Side-chain changes in a minibinder against morphology and auto-aggregation control protein

The starting design is a 75-residue minibinder with two helices lying against morphology and auto-aggregation control protein from Pseudomonadota. All structures and effects on binding described here are computed, and none has been measured.

Target sequence: MDIRQMQYLVALARERHFTRAAQSCQVTQPTLSERIRQLEQELDVAIVERGQRFHGFTAEGERVLKWAQVILDNWGALRQEIASFNDRGSALAGRLTIGVVPSALPAAASLVSAIREAHPNVDALVLSASSEDIIRQLEEFSIDAGITYLDNESIAGMIARPLYRERYALFVRLDHPLASRPTVTWAMAAHHPLALLTANMQNRRIIDRAFAGAGVRPHAHIESNSLINLFSSVRETGLAAILPEYMGKTLAMEGMKAIPLTEPLVEHTLGLVAIERQPMPPLVDLALDVAKASKDLRMPAKST

Starting binder sequence: HDDDDDDDDDRRRRRRRTSRRMYQALDAFRRRMEKEARRLQRSGDPNAPEKLDKAMNKYWKDFLKAMKEVLKDDN

In silico complex, binder last:
């Protein structure tokens, strides 16, 4: 019995076929199948759905599979550390999985770039998700770290590293009635048809609070869980959208304008979050250190 | 009709406790392996890779027992 039981399980999940999974692990199909059965006996749970061929995983099997990936990543890092002792350097390797709110995706790319510059054998999986899903996935070990809003009470007890502050602007076509203004209030924006993020998104709730504080209620004619889709909707429909300011600096703005929103000025901190553990997984610890050292990870803005 | 807020808090607390316990078990496994790997490196033993694999198998069984207990308590 050894850690290869987890390798076989992950391979089966990837290939969804016993023979192909065995081939990817350079073992026979009977060997792979027997090792998974032994794991089921040792854990006293059914992991794979029973049958002559692969039918998927049980609910318990899905939970075991999530942990199998965490275990393999930690073991791979340990073995690489041992292999590098004679070279006097430790080269971290493995896959860092980061859940990221849509507005912070450029910051995730900057963070990954900084990590890979120092440790080129670190792979990254960057997944876009709501702040609520990121918290859940952290607690379930589905992701290693998250980039989300630090003002969220649900991250209490997690390690947090501030990355940047985000402000909102009203995005309009140049022919929009508000396009000539140097600034707009939330109250003024609410009197025009809007495209907004869906209500389950934390930045939508932030936006709704700003409207409520201004004593107005917006009408969302288009809702989307994609900032790029909302940005495109401004161009294609002529609706106004409330989007992060950085998008006016990083995306093509031909025929469009981003107008600062005031009364109130809304600003929120985004940062890297992880579950506190003793000790931290090496790749999570690396990500936290890089985030701390890069206190002003800039959105891809025109700082050049 | 659903009062998801109270259920979500209980589920979140239970998931956090399960994850903490599972990670503590994984951490114990890693610490034992790291200690053994450093000991073998300092010894200069030419059979260190084989001995590390044997230690891994030994500690792996202890880890699976801990994992089983965490999984039982979660459900």
């Amino acid at each position: 019995m050894d850690i290869r039981q987890m390798q076989y399980l992950v391979a089966l999940a990837r290939e969804r076929h016993f023979t192909r999974a065995a081939q990817s692990c350079q073992v026979t199909q009977p060997t792979l199948s027997e090792r998974i059965r032994q794991l089921e006996q040792e854990l006293d749970v059914a992991i794979v759905e029973r049958g002559q061929r692969f039918h998927g995983f049980t609910a318990e099997g899905e939970r075991v599979l999530k942990w199998a990936q965490v275990i393999l990543d930690n073991w791979g890092a340990l073995r690489q550390e041992i292999a590098s002792f004679n070279d006097r350097g430790s080269a971290l390797a493995g896959r860092l999985t980061i859940g990221v709110v849509p507005s912070a995706l450029p910051a995730a790319a900057s963070l990954v770039s900084a990590i890979r510059e120092a440790h080129p054998n670190v792979d990254a999986l960057v997944l876009s998700a709501s702040s609520e899903d990121i918290i859940r996935q952290l607690e379930e070990f589905s992701i290693d770290a998250g980039i989300t809003y630090l003002d969220n009470e649900s991250i209490a007890g997690m390690i947090a590293r501030p990355l940047y502050r985000e402000r909102y602007a009203l995005f309009v076509r140049l022919d929009h009635p508000l396009a000539s203004r140097p600034t707009v209030t939330w109250a003024m924006a609410a009197h025009h048809p809007l495209a907004l993020l869906t209500a389950n998104m934390q930045n939508r709730r932030i936006i709704d609070r700003a409207f409520a504080g201004a004593g107005v209620r917006p009408h969302a004619h288009i809702e989307s869980n994609s900032l790029i889709n909302l940005f495109s909707s401004v161009r294609e429909t002529g609706l106004a959208a409330i989007l992060p300011e950085y998008m006016g600096k990083t995306l093509a703005m031909e025929g469009m304008k981003a107008i600062p929103l005031t009364e109130p000025l809304v600003e929120h901190t985004l940062g890297l979050v992880a579950i506190e553990r003793q000790p931290m997984p090496p790749l999570v610890d690396l990500a936290l250190d890089v985030a701390k050292a890069s206190k002003d990870l800039r959105m891809p803005a025109k700082s050049t | 009709h659903d009062d998801d807020d109270d259920d979500d808090d209980d589920r979140r607390r239970r998931r956090r406790r399960t994850s903490r316990r599972m990670y503590q078990a994984l951490d114990a496994f890693r610490r034992r392996m790291e200690k053994e790997a450093r000991r073998l490196q300092r010894s200069g033993d030419p059979n260190a890779p084989e001995k590390l694999d044997k230690a891994m198998n030994k500690y792996w069984k202890d880890f699976l027992k801990a994992m089983k207990e965490v999984l039982k308590d979660d459900n």

The binder's first helix follows a target helix, with M22, L26, R30, M33, A37 and Q41 meeting target W67, I71, N74, W75, I82 and F85. On the binder's second helix, W60 nestles into the target's N-terminus, while L64, M67 and K68 gather around target L43. Each step changes binder residues in the running best and is compared with it.

The first step, L71->F with N75->H, ranks worse. At the end of the second helix, binder L71 only grazes target L43, R63 and V64, and phenylalanine settles against V64. The binder's terminal histidine loses the asparagine's faint contact with target E60 and R63, and binder E34 leaves target L78. Neither change is kept.

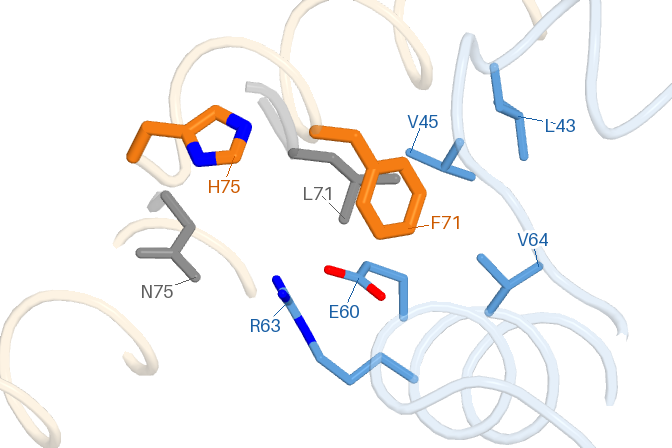
L71->F and N75->H near target L43, E60, R63 and V64, with old side chains gray, new ones orange and target residues blue. Only one of the repeated predictions is pictured each time, with dashes for its possible hydrogen bonds; the text counts only contacts that most of the models share.

L52->I, in the second helix, leaves the ranking about level. Isoleucine sits closer against target I82 than leucine does, while binder M56 slips off target D2. The leucine stays.

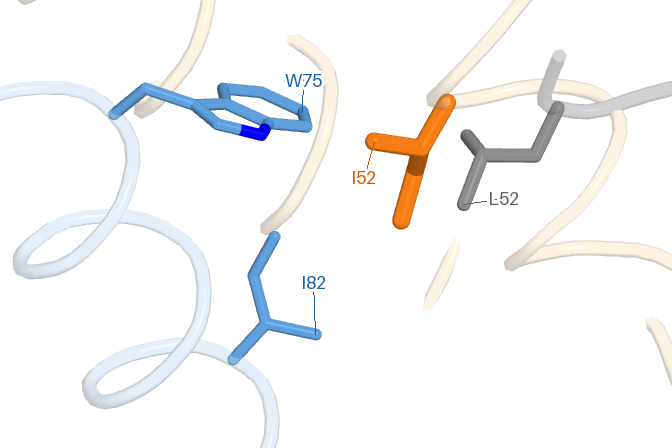
L52->I beside target W75 and I82.

D27->E with L64->T gives a poorer predicted binder, with no reliable placement for either new residue. Binder D27 has no stable partner, whereas L64 rests on target L39, E42 and L43. A short, polar threonine would cover that largely greasy patch poorly, making it the likelier cause, though the pairing leaves this unproven.

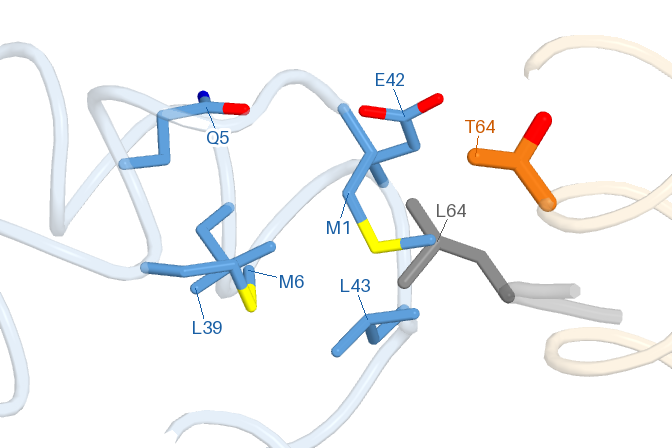
L64->T with target M6, L39, E42 and L43.

M22->F with R30->Q, both in the first helix, makes little predicted difference. Phenylalanine lies on target W67 as methionine does. Glutamine keeps the arginine's contact with target N74 but not its hydrogen bond, suggesting that bond may be dispensable. The running best is unchanged.

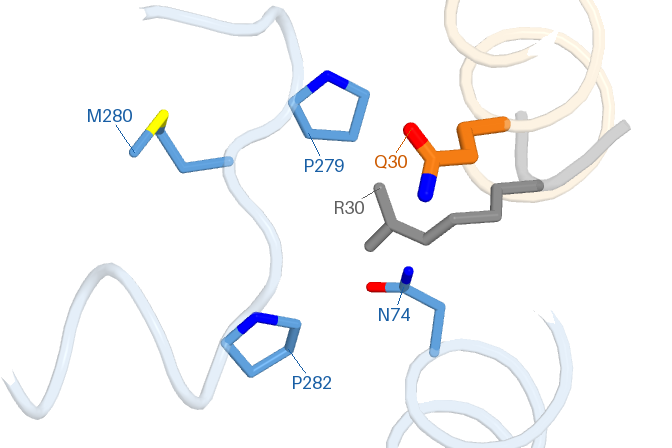
R30->Q with target N74, P279, M280 and P282.

With R16->A and M67->I, the modelled interface deteriorates. Binder R16 has no lasting contact, and alanine just brushes target E139. Binder M67 reaches target M6, L43 and V64, but isoleucine retains only L43, perhaps because its shorter, branched chain cannot span the site.

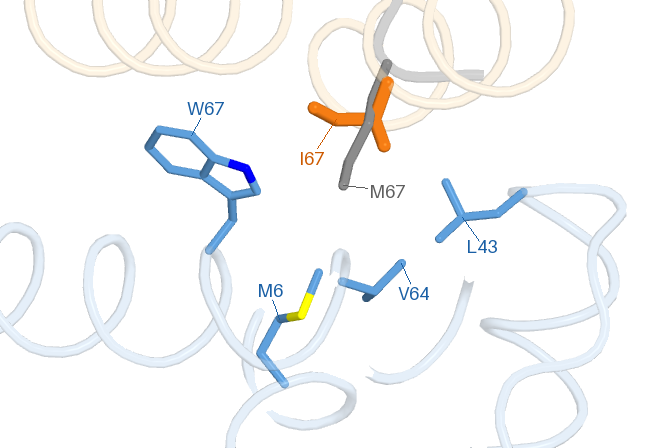
M67->I among target M6, L43, V64 and W67.

N57->Y with M67->L also ranks worse. Tyrosine gives up binder N57's light touch on target M1 and D2. Leucine meets target L43 and W67 but misses M6 and V64, and binder W60 loses its hydrogen bond to target Q5. Both replacements point to a need for methionine's flexible reach, although neither is tested alone. M67 stays.

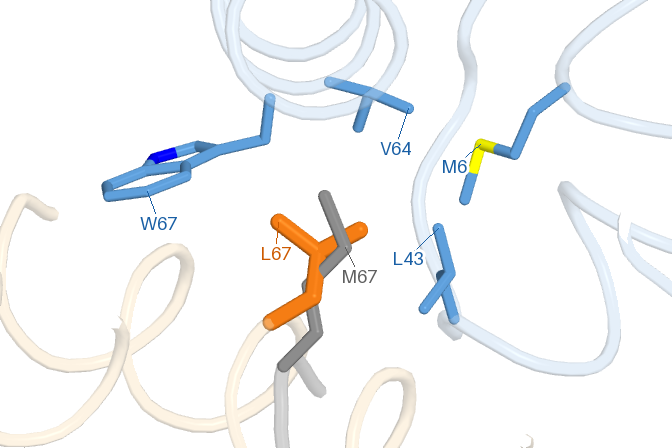
M67->L among target M6, L43, V64 and W67.

K68->R is predicted to strengthen binding. Late in the second helix, arginine lies against target L43 and D44, just as lysine does. Its broad charged group may suit this acidic edge, but the contacts do not explain the gain. It enters the running best.

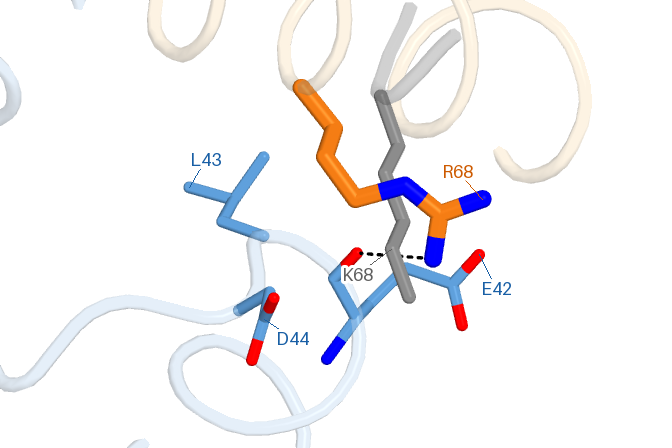
K68->R beside target E42, L43 and D44.

W60->F makes the design less likely to bind, by the model. The binder's tryptophan contacts target M1, D2, I3, M6 and I71, and hydrogen-bonds to Q5 and the D2 backbone. Phenylalanine, smaller and without a ring NH, keeps only the packing on D2, I3 and M6. Those losses plausibly account for the drop in this design, and W60 is retained.

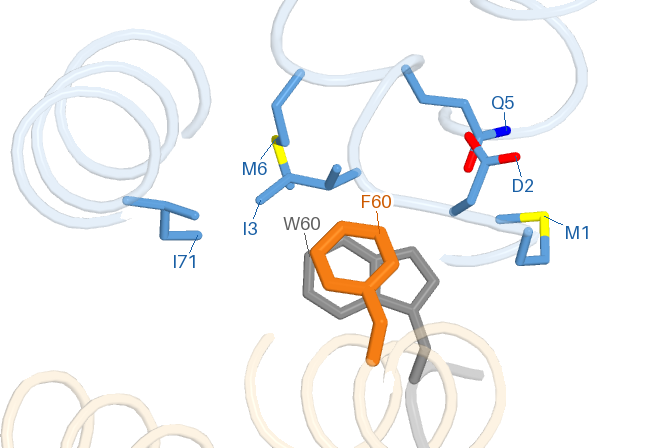
W60->F with target M1, D2, I3, Q5, M6 and I71.

R30->L with E34->Y improves the modelled interface. In the running best, these first-helix residues both touch target L78 and both sit near a like charge, R30 by target R277 and E34 by target E81. Leucine now fits against target N74, W75 and L78, and tyrosine against L78 and E81. Relieving repulsion while covering hydrophobic surface probably outweighs the lost salt bridge between binder R38 and target E81. Both changes carry forward, with their separate shares unknown.

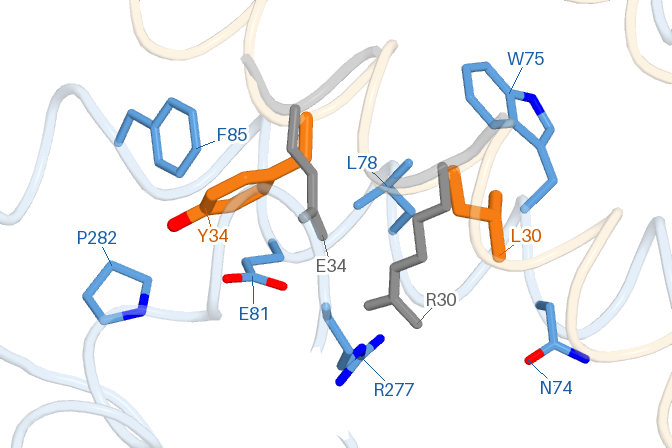
R30->L and E34->Y with target N74, W75, L78, E81, F85 and R277.

K61->R with F63->K ranks far worse. In the second helix, arginine keeps only a trace of binder K61's contact with target M1. Lysine abandons the phenylalanine's place on target I71, and the binder shifts, pulling its Y23 off target W67 and V70. Putting a charge in place of a ring on a hydrophobic surface is the more probable culprit.

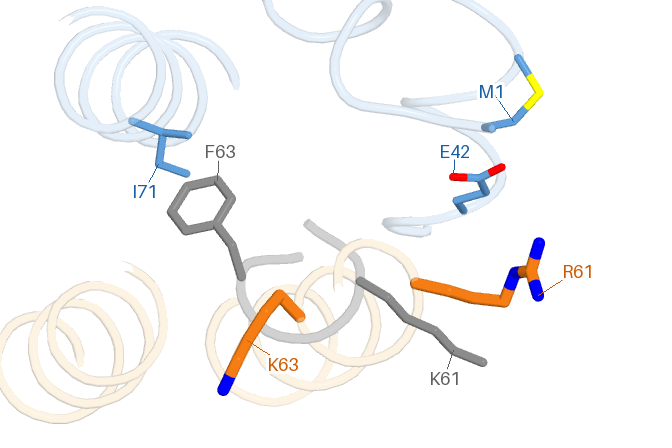
K61->R and F63->K with target M1, E42 and I71.

Q41->H with M56->E yields a better predicted binder. Late in the first helix, histidine stays on target F85 but lacks the glutamine's hydrogen bond to target N86. In the second helix, glutamate keeps the methionine's contact with target W75 and lets go of D2 and I3. These thinner contacts do not account for the improvement. The pair joins the running best.

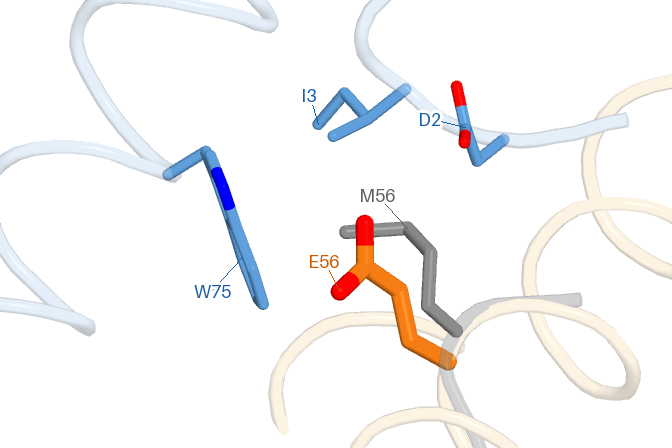
M56->E near target D2, I3 and W75.

Y23->W with D27->Q ranks about the same. Binder Y23, in the first helix, lies on target W67, V70, E140 and F141; tryptophan gives up E140 and reaches N74 and R277. Glutamine trades the aspartate's contact with target F141 for R277. The rearrangement offers no clear advantage and is set aside.

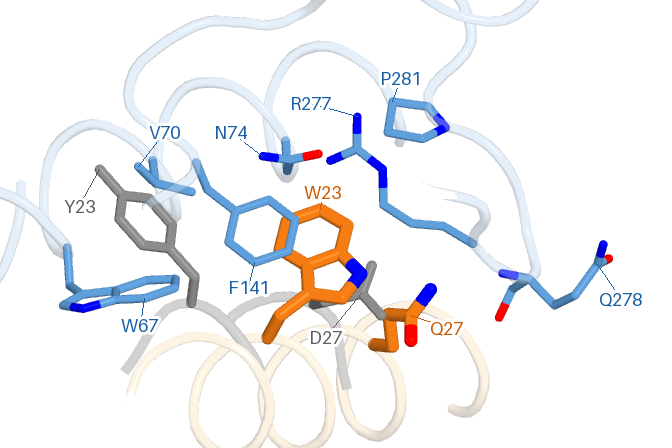
Y23->W and D27->Q with target W67, V70, N74, F141 and R277.

L30->W with E56->M is predicted to weaken binding greatly. Tryptophan adds target I71 and P279 to the leucine's partners, and the restored methionine regains target I3. Yet binder S19, Y23 and L26 lose target W67, E140 and N74, respectively. The large ring may displace the first helix, but this step also undoes half of an earlier favorable pair, so the cause is uncertain.

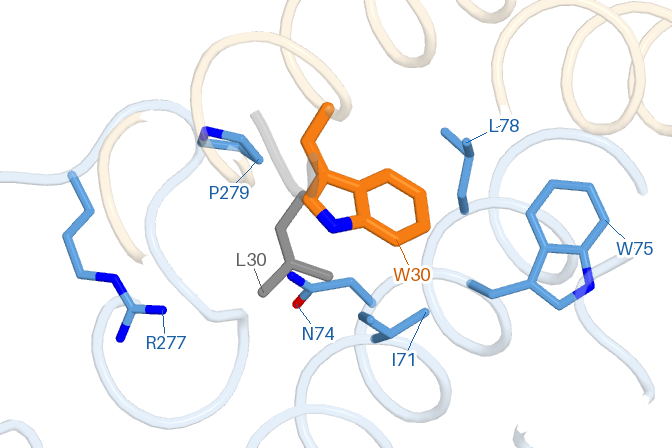
L30->W with target I71, N74, W75, L78 and P279.

Predicted binding falls steeply with L26->P and Y34->Q. Binder L26 rests on target I71 and N74, and proline touches W67 and I71 instead. Glutamine keeps target L78 and hydrogen-bonds to E81, but loses the tyrosine's reach to F85 and P279. The binder also moves on the target. Proline lacks the backbone NH that a helix relies on, so distortion and lost aromatic packing could both contribute.

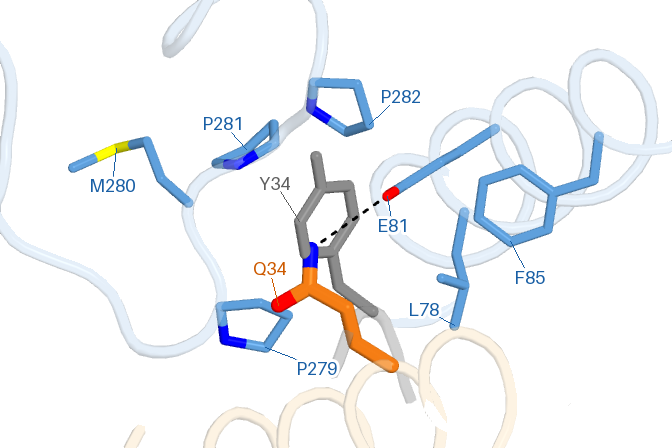
Y34->Q with target L78, E81, F85 and P279.

L30->F with M33->Q ranks worse. Phenylalanine meets the same target N74, W75 and L78 as leucine, while glutamine moves from the methionine's place on W75 to L78. Nearby, binder F29 leaves target W75 and binder L26 leaves target N74. Extra bulk or poorer hydrophobic cover of W75 could be responsible. L30 and M33 remain.

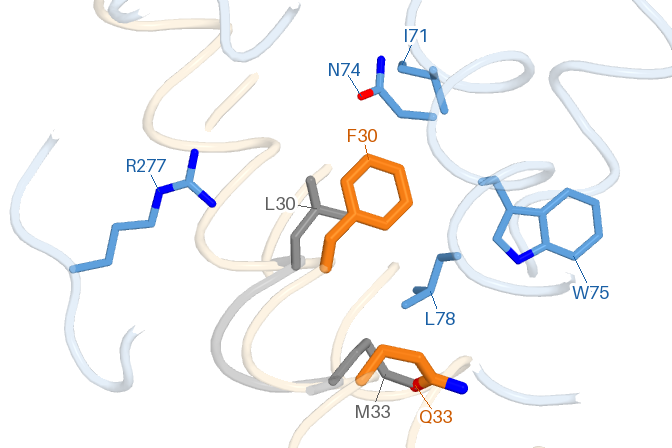
L30->F and M33->Q with target I71, N74, W75 and L78.

K35->W with W60->F leaves predicted binding roughly unchanged. In the first helix, tryptophan touches target P279 as lysine does. Phenylalanine again loses both hydrogen bonds and the contacts with target M1 and I71. Binder W35, or a new hydrogen bond from binder E56 to the target I3 backbone, may compensate, so the cost of removing W60 seems to depend on context. Neither change is adopted.

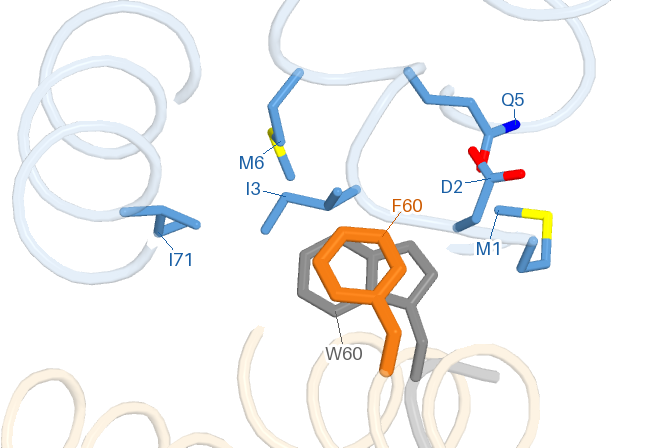
W60->F with target M1, D2, I3, Q5, M6 and I71.

Y23->W on its own ranks level with the running best. The binder's larger ring keeps target V70 and exchanges W67, E140 and F141 for N74, R277 and P281. The site appears to accept either aromatic residue, and tyrosine stays.

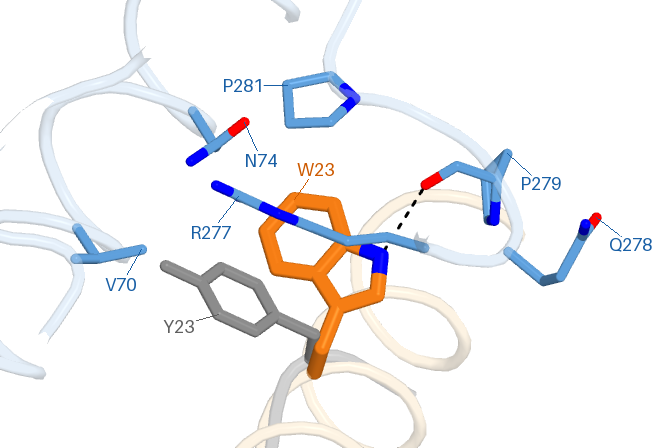
Y23->W with target V70, N74, R277 and P281, the old binder overlaid on the new pose.

The best design overall carries R30->L, E34->Y, Q41->H, M56->E and K68->R. It ranks far better than the start, and its interface is predicted with confidence.

Final binder sequence: HDDDDDDDDDRRRRRRRTSRRMYQALDAFLRRMYKEARRLHRSGDPNAPEKLDKAENKYWKDFLKAMREVLKDDN

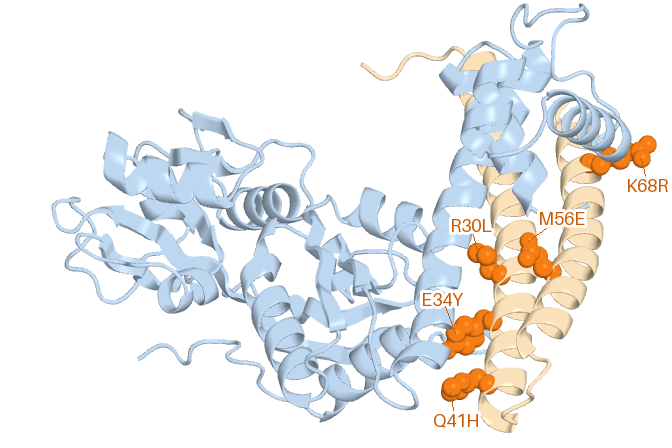
The final complex, with the target pale blue, the binder pale orange and side chains that differ from the start as orange spheres.

The predictions favor a first helix that covers the target's stripe from W67 to F85 with hydrophobic side chains: leucine at binder positions 26 and 30, methionine at 33, tyrosine at 34 and either tyrosine or tryptophan at 23. On the second helix, they favor binder W60 against the target's N-terminus, though phenylalanine is tolerated in one setting, along with F63 on target I71 and L64 and M67 around target L43. Binder R68 beside target D44 is the only gain traced to a single change, while H41 and E56 are supported as a pair. On the evidence of paired changes, the predictions disfavor like charges facing target E81 and R277, large rings at binder position 30, proline at 26, polar or charged replacements at 33, 63 and 64, and branched ones at 67.